The target was a plasmid stabilization system protein from Hyphomicrobiales. Its site combined helical surface with a short strand and an adjoining loop, and mixed glutamates with hydrophobic and basic side chains.

Target sequence: MPYRVLFAEDAERDIEDLYRFIAGRDGTETAERILKEIETACADLEEFPARGNIPKELESIGLAEYRELHHKPWRMIYRIMGTDVVVYCVVDGRRDMQTFLERRLIR

Starting nanobody (VHH): QLQLVESGGGLVQAGGSMRLSCAASRNVAFYIVGWHRQAPGKQRELVAKIGYVLTSYADSVKGRFTISRDNTKNTVYLQMNSLKVEDTAVYYCAARSRSSPDYYWGQGTQVTVSS

Predicted starting complex, target first:
Amino acid sequence: MPYRVLFAEDAERDIEDLYRFIAGRDGTETAERILKEIETACADLEEFPARGNIPKELESIGLAEYRELHHKPWRMIYRIMGTDVVVYCVVDGRRDMQTFLERRLIR
Amino acid sequence: QLQLVESGGGLVQAGGSMRLSCAASRNVAFYIVGWHRQAPGKQRELVAKIGYVLTSYADSVKGRFTISRDNTKNTVYLQMNSLKVEDTAVYYCAARSRSSPDYYWGQGTQVTVSS
């Protein structure tokens, strides 16, 4: 049974912000390449939704239902909800992830 | 609300080419946009889709069809080459945001491939 990958509205905004940041720093060709790589990583969840690990920051506060994929330095935080895979965050993992994830996911 | 209008269909001989256009009423750069088709008596099937950059195709059209997007015109194209009689169908443009499972659909454009 195929899974469907959806993005929360905040994750859509994360993608748009990531694109603008990279395009401004490194040009649109580089931004499109990185976006394609991230999009490809997320698309693999259609077949292999459980391949991601549980993020340490969320496991430590009892939120073991989330998983993550890595595309250095980016982290994609997602949840499996029936036959849907919902991506909640696409963020640069070099930031204070504990505070960020608490604000994004616990609200 | 997103509106989609297909154009470019018509009659073409087998082996020929045709380009379909899907004009969107607003910017669809961050939507998933696809072309679907429905032949008489058959179920509607996905033919091609484009996400942010990543494209994908049904096996029956790989190498012959190309989906592309021009965000300055809010338009998605389907270039169809080496057309076959079995490509005859009504072609529909469909789009959704990534945060919604629900698609917006166009009204369809007829493509008829004659031998």

All structures and binding outcomes here were computed, with no experimental measurements behind them. Numbering ran sequentially along each chain, without an antibody scheme. Each round mutated the baseline, the best design so far, and only improvements were carried forward.

Round 1 made L54A in the binder's CDR2, where Leu54 lay against target Glu39 and hydrogen-bonded to it through the backbone. With L54A installed, the nanobody was predicted to be an inferior binder. No reliable pose emerged, but alanine probably gave up useful packing.

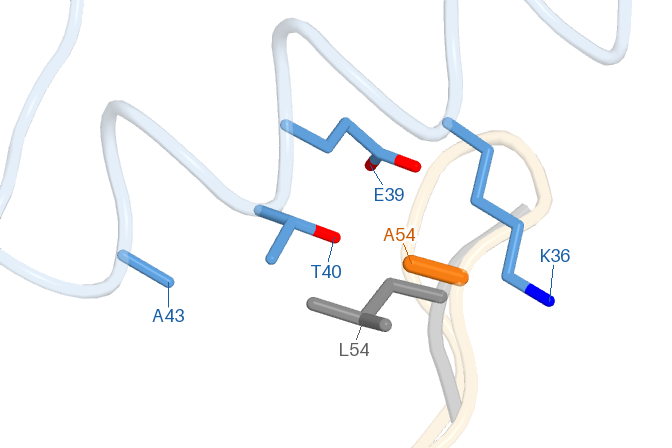
L54A near target Lys36 and Glu39, with the old side chain gray, the new one orange and target residues blue. Throughout, dashed lines are the polar contacts of just the one model drawn; some don't hold up in repeat predictions, and the text doesn't count them.

Round 2 combined Y52K, R98K and S99F. Binder Tyr52 touched target Ile15, Leu35 and Glu39. In CDR3, Arg98 paired backbones with target Phe7, contacted Glu12 and formed a salt bridge with Glu39, while binder Ser99 met target Glu9 and Glu12. With these mutations, the modelled complex seemed more loosely bound. Its geometry was uncertain, and no single mutation could be blamed.

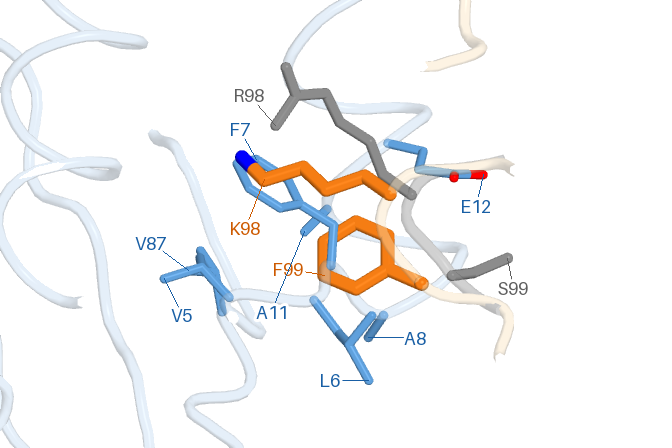
S99F and R98K, overlaid on the earlier pose near target Phe7 and Glu12.

Round 3 altered the binder by G51A, R98K and P101D. Gly51 grazed target Glu39, Arg98 was salt-bridged to it, and Pro101 rested on target Arg4. The predicted grip was loosened. The variant could not be placed reliably, so contacts offered no explanation.

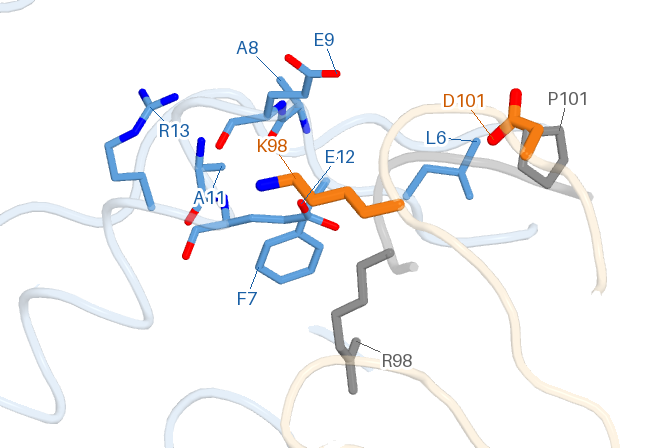
R98K and P101D, overlaid on the earlier pose near target Phe7, Glu9 and Glu12.

Round 4 tried G51L alone, replacing the glycine that skimmed target Glu39. After G51L, the nanobody was expected to bind more loosely. Its pose was unresolved; with these neighbors, the loop may have accommodated the added bulk poorly.

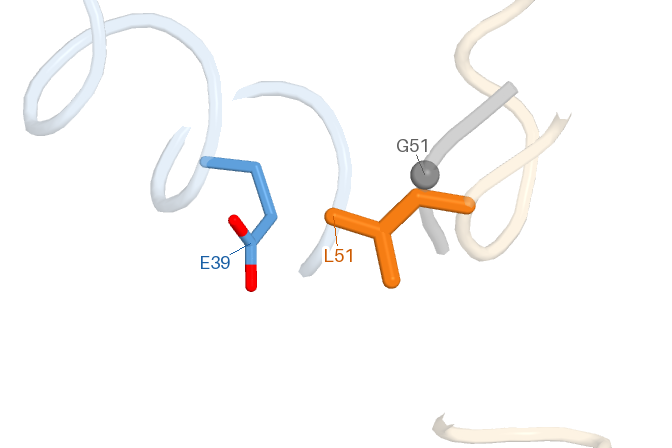
G51L beside target Glu39.

Round 5 made R98Y, replacing the arginine that contacted target Phe7, Glu12 and Glu39. With R98Y installed, the design was predicted to be a superior binder and became the baseline. Tyr98 kept the backbone hydrogen bonds to Phe7 and Glu12, and traded the Glu39 salt bridge for packing and a hydrogen bond. Binder Pro101 lost its contact with target Arg4. An aromatic ring with a polar tip apparently suited the space between Phe7 and Glu39 better than a flexible, charged chain.

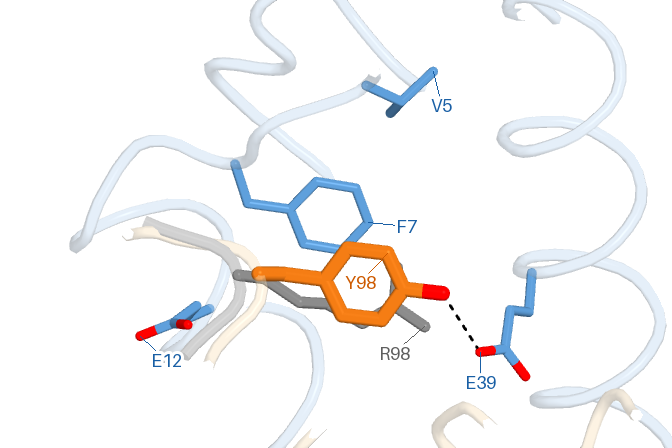
R98Y among target Val5, Phe7, Glu12 and Glu39.

Round 6 brought A29G, Y52R and S97R. Binder Ala29 had no steady partner, Tyr52 now lay against target Phe7 as well as Ile15, Leu35 and Glu39, and binder Ser97 brushed target Glu12. With all three, the modelled complex seemed much more loosely bound. No dependable pose was available to show why.

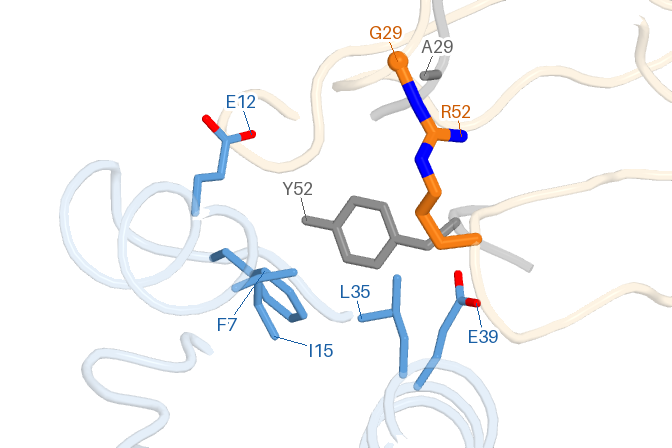
Y52R and A29G, overlaid on the earlier pose near target Ile15, Leu35 and Glu39.

Round 7 altered the binder by F30Y, Y52V and V53H. Phe30 in CDR1 touched target Glu16, Tyr52 covered the hydrophobic patch around target Ile15, and Val53 met target Leu35, Lys36 and Glu39. The predicted grip was greatly loosened. Placement was uncertain, though a smaller residue at 52 and a more polar one at 53 could both have cost packing.

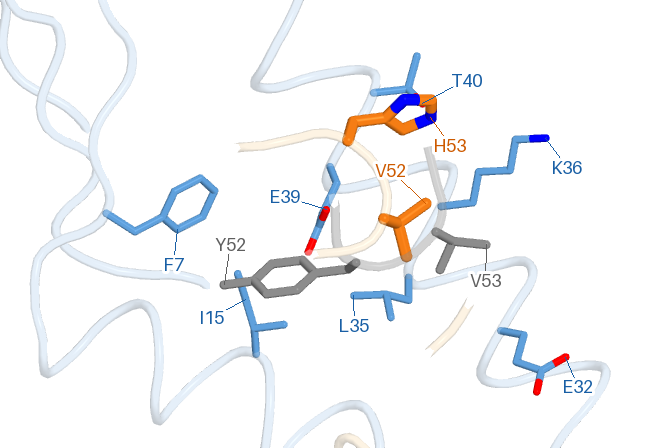
Y52V and V53H near target Ile15, Leu35, Lys36 and Glu39.

Round 8 combined Y52L, S97K and Y98W. Both binder tyrosines touched target Phe7 and Glu39, while Ser97 hardly reached target Glu12. After these mutations, the nanobody was expected to bind more loosely. Leu52 kept target Ile15, Leu35 and the backbone bond to Glu39, but lost packing against Phe7 and Glu39. Lys97 still only grazed Glu12. Trp98 stayed paired with Phe7 but lost the hydrogen bonds to Glu12 and Glu39. The losses at either 52 or 98 could have explained the decline.

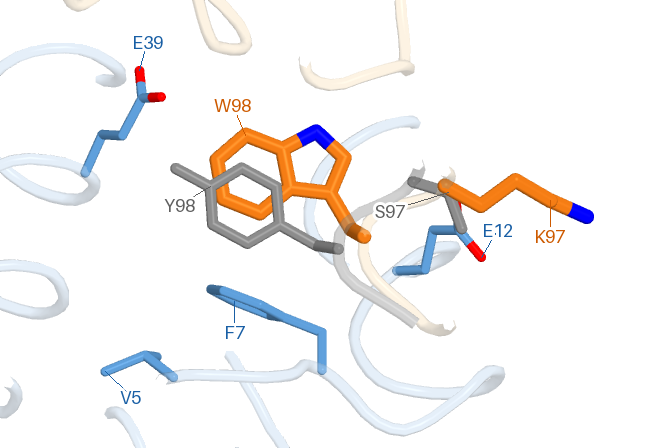
Y98W and S97K near target Phe7, Glu12 and Glu39.

Round 9 made S99Y. Binder Ser99 sat against target Glu9 and hydrogen-bonded to Glu12 through both backbone and side chain. With S99Y installed, the design was predicted to be a far inferior binder. It had no convincing pose; the large ring probably could not reproduce serine's close bond to Glu12.

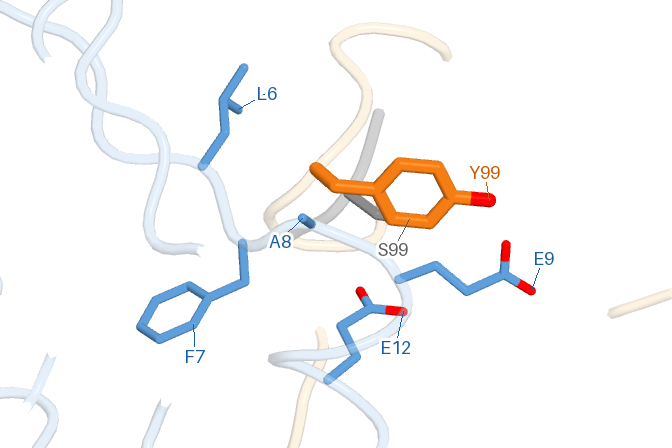
S99Y near target Ala8, Glu9 and Glu12.

Round 10 tried L54M at the leucine resting on target Glu39. With L54M, the modelled complex seemed more loosely bound. The new contacts were uncertain, but together with L54A, the result suggested that leucine's branched shape mattered.

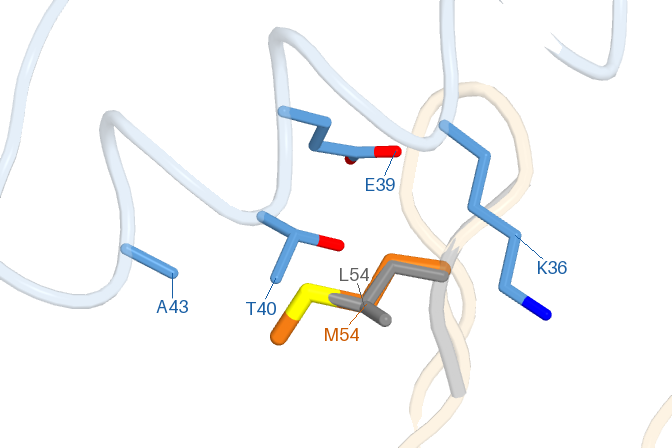
L54M near target Lys36, Glu39, Thr40 and Ala43.

Round 11 altered the binder by I32V, G51L and S97R. Ile32 made no lasting target contact, while Gly51 and Ser97 only brushed target Glu39 and Glu12, respectively. The predicted grip was greatly loosened. Without a trustworthy pose, the cause remained open.

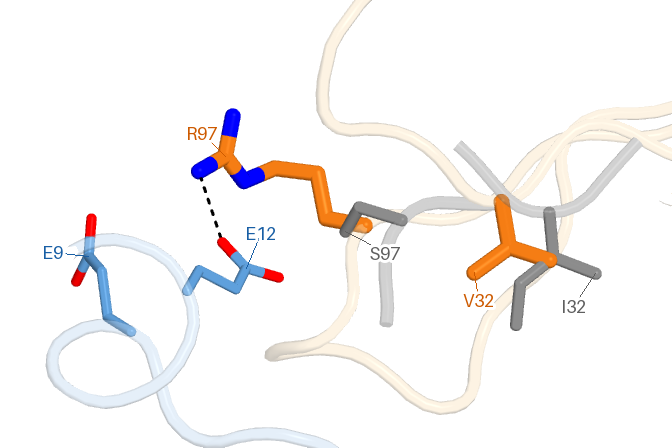
S97R and I32V, with target Glu9 and Glu12.

Round 12 made G51T at the glycine bordering target Glu39. After G51T, the nanobody was expected to bind much more loosely. No clear pose emerged; threonine's branching next to the backbone may have strained CDR2.

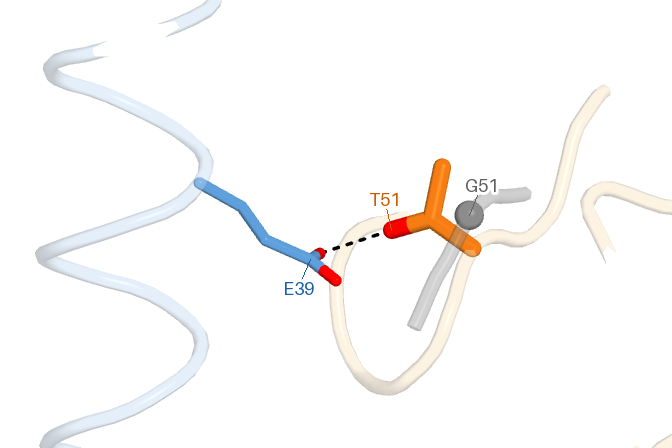
G51T beside target Glu39.

Round 13 combined F30K, R96W and S99K. Binder Phe30 lay on target Glu16, Arg96 skimmed the target strand from Arg4 to Leu6, and Ser99 bonded to target Glu12. With these installed, the design was predicted to be a far inferior binder. It could not be positioned reliably. Losing the serine was a plausible contributor, though it was not isolated here.

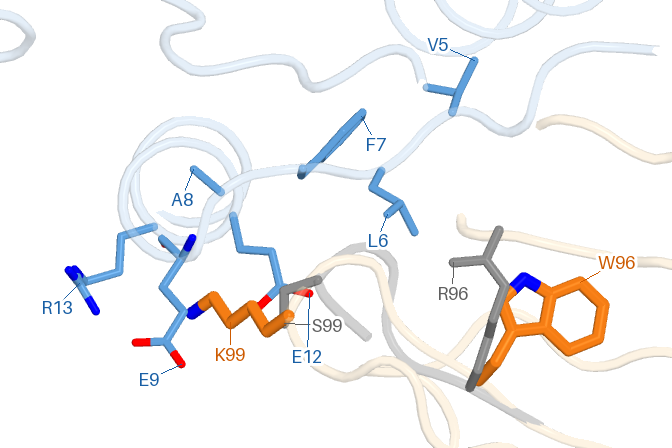
S99K and R96W, overlaid on the earlier pose near target Leu6, Glu9 and Glu12.

Round 14 tried S99H at the serine next to target Glu9 and Glu12. With S99H, the modelled complex seemed much more loosely bound. Its pose was unresolved, but as with tyrosine, hydrogen-bonding ability apparently did not make up for extra size.

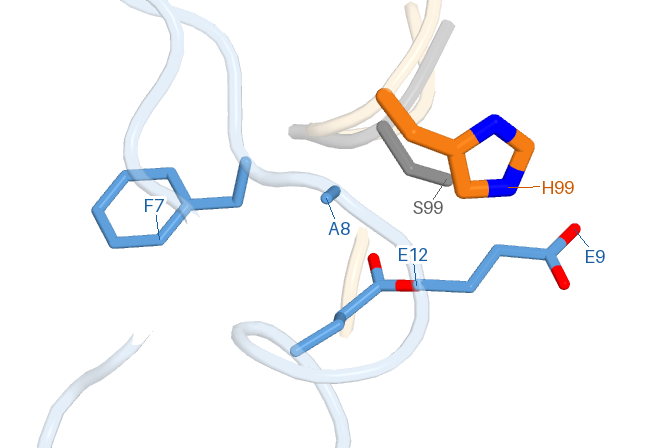
S99H near target Phe7, Glu9 and Glu12.

Round 15 altered the binder by G51L, Y52R and S97R. Gly51 and Ser97 scarcely reached target Glu39 and Glu12, while Tyr52 covered target Phe7, Ile15, Leu35 and Glu39. The predicted grip was greatly tightened, and this design became the baseline.

Leu51 now packed against Glu39. Arg52 kept the backbone bond to Glu39, lay along target Leu35 and Tyr19, and hydrogen-bonded to Tyr19. Arg97 formed a salt bridge with Glu12. Binder Leu54 also gained contact with target Lys36, and Tyr98 with target Ile15. Each of these mutations had appeared in a losing variant, which suggested that they depended on one another. Perhaps exchanging Tyr52 for an arginine reaching toward Tyr19 made room for Leu51, but no variant isolated that pair.

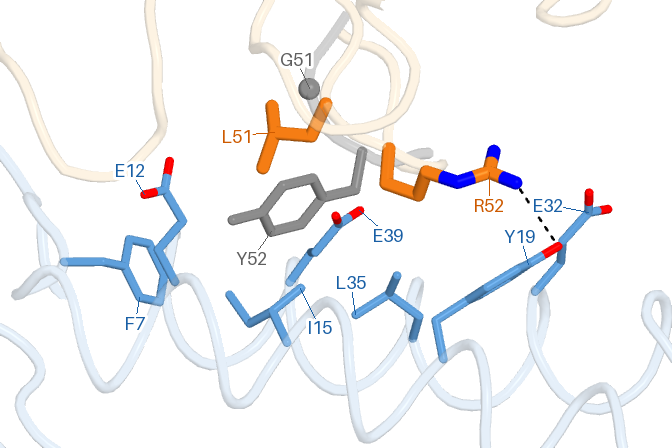
Y52R and G51L near target Tyr19, Leu35 and Glu39.

Round 16 made Y98D. Binder Tyr98 lay against target Phe7, Glu12 and Ile15 and hydrogen-bonded to Glu39. After Y98D, the nanobody was expected to bind much more loosely. No reliable pose remained; aspartate probably removed the ring's packing while putting a negative charge near two glutamates.

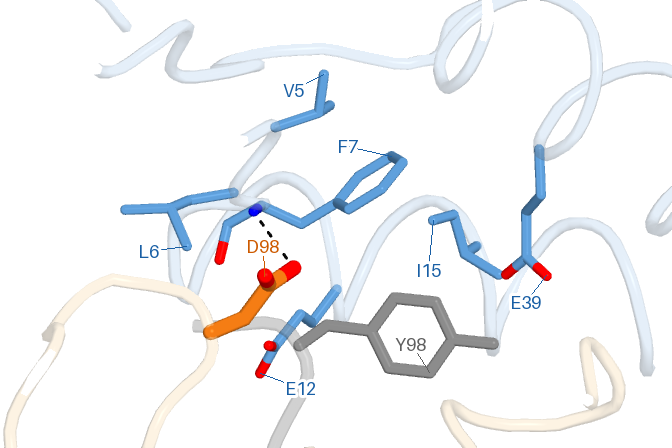
Y98D among target Phe7, Glu12, Ile15 and Glu39.

The best design came from round 15 and carried G51L, Y52R, S97R and R98Y. It was predicted to bind far better than the starting nanobody, with a confidently modelled interface.

Final sequence: QLQLVESGGGLVQAGGSMRLSCAASRNVAFYIVGWHRQAPGKQRELVAKILRVLTSYADSVKGRFTISRDNTKNTVYLQMNSLKVEDTAVYYCAARRYSSPDYYWGQGTQVTVSS

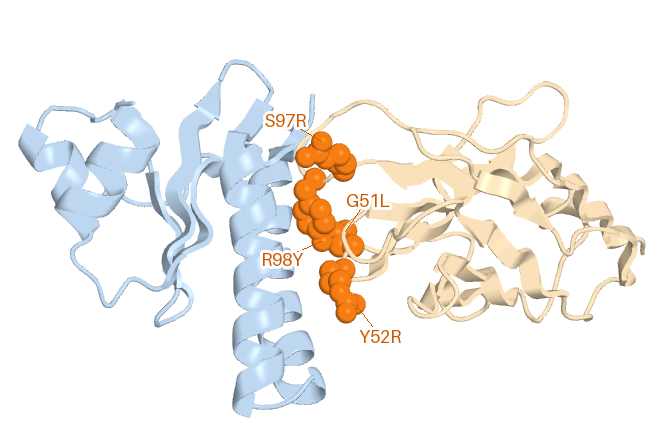
The final complex, with the target pale blue, the binder pale orange and side chains that differ from the start as orange spheres.

Overall, the predictions favored a binder that engaged target Glu12 and Glu39 while covering the hydrophobic surface around Phe7, Ile15, Tyr19 and Leu35. In CDR3, that meant Arg97 for a salt bridge, Tyr98 for aromatic packing and hydrogen bonds, and a small Ser99 bonded to target Glu12. In CDR2, the backbone of residues 52 to 54 held target Glu39, with branched, hydrophobic Val53 and Leu54 against the helix and the long Arg52 reaching target Tyr19. Binder Phe30 added aromatic cover over target Ile15, Glu16 and Tyr19. Leu51, Arg52 and Arg97 were favored only when all three were present.

The predictions disfavored bulky residues at binder position 99, aspartate at 98, alanine or methionine at 54, and enlarging 51 on its own. Despite the site's many glutamates, added positive charge was not enough, and seemed to help only where the side chain reached a partner and its neighbors fitted around it.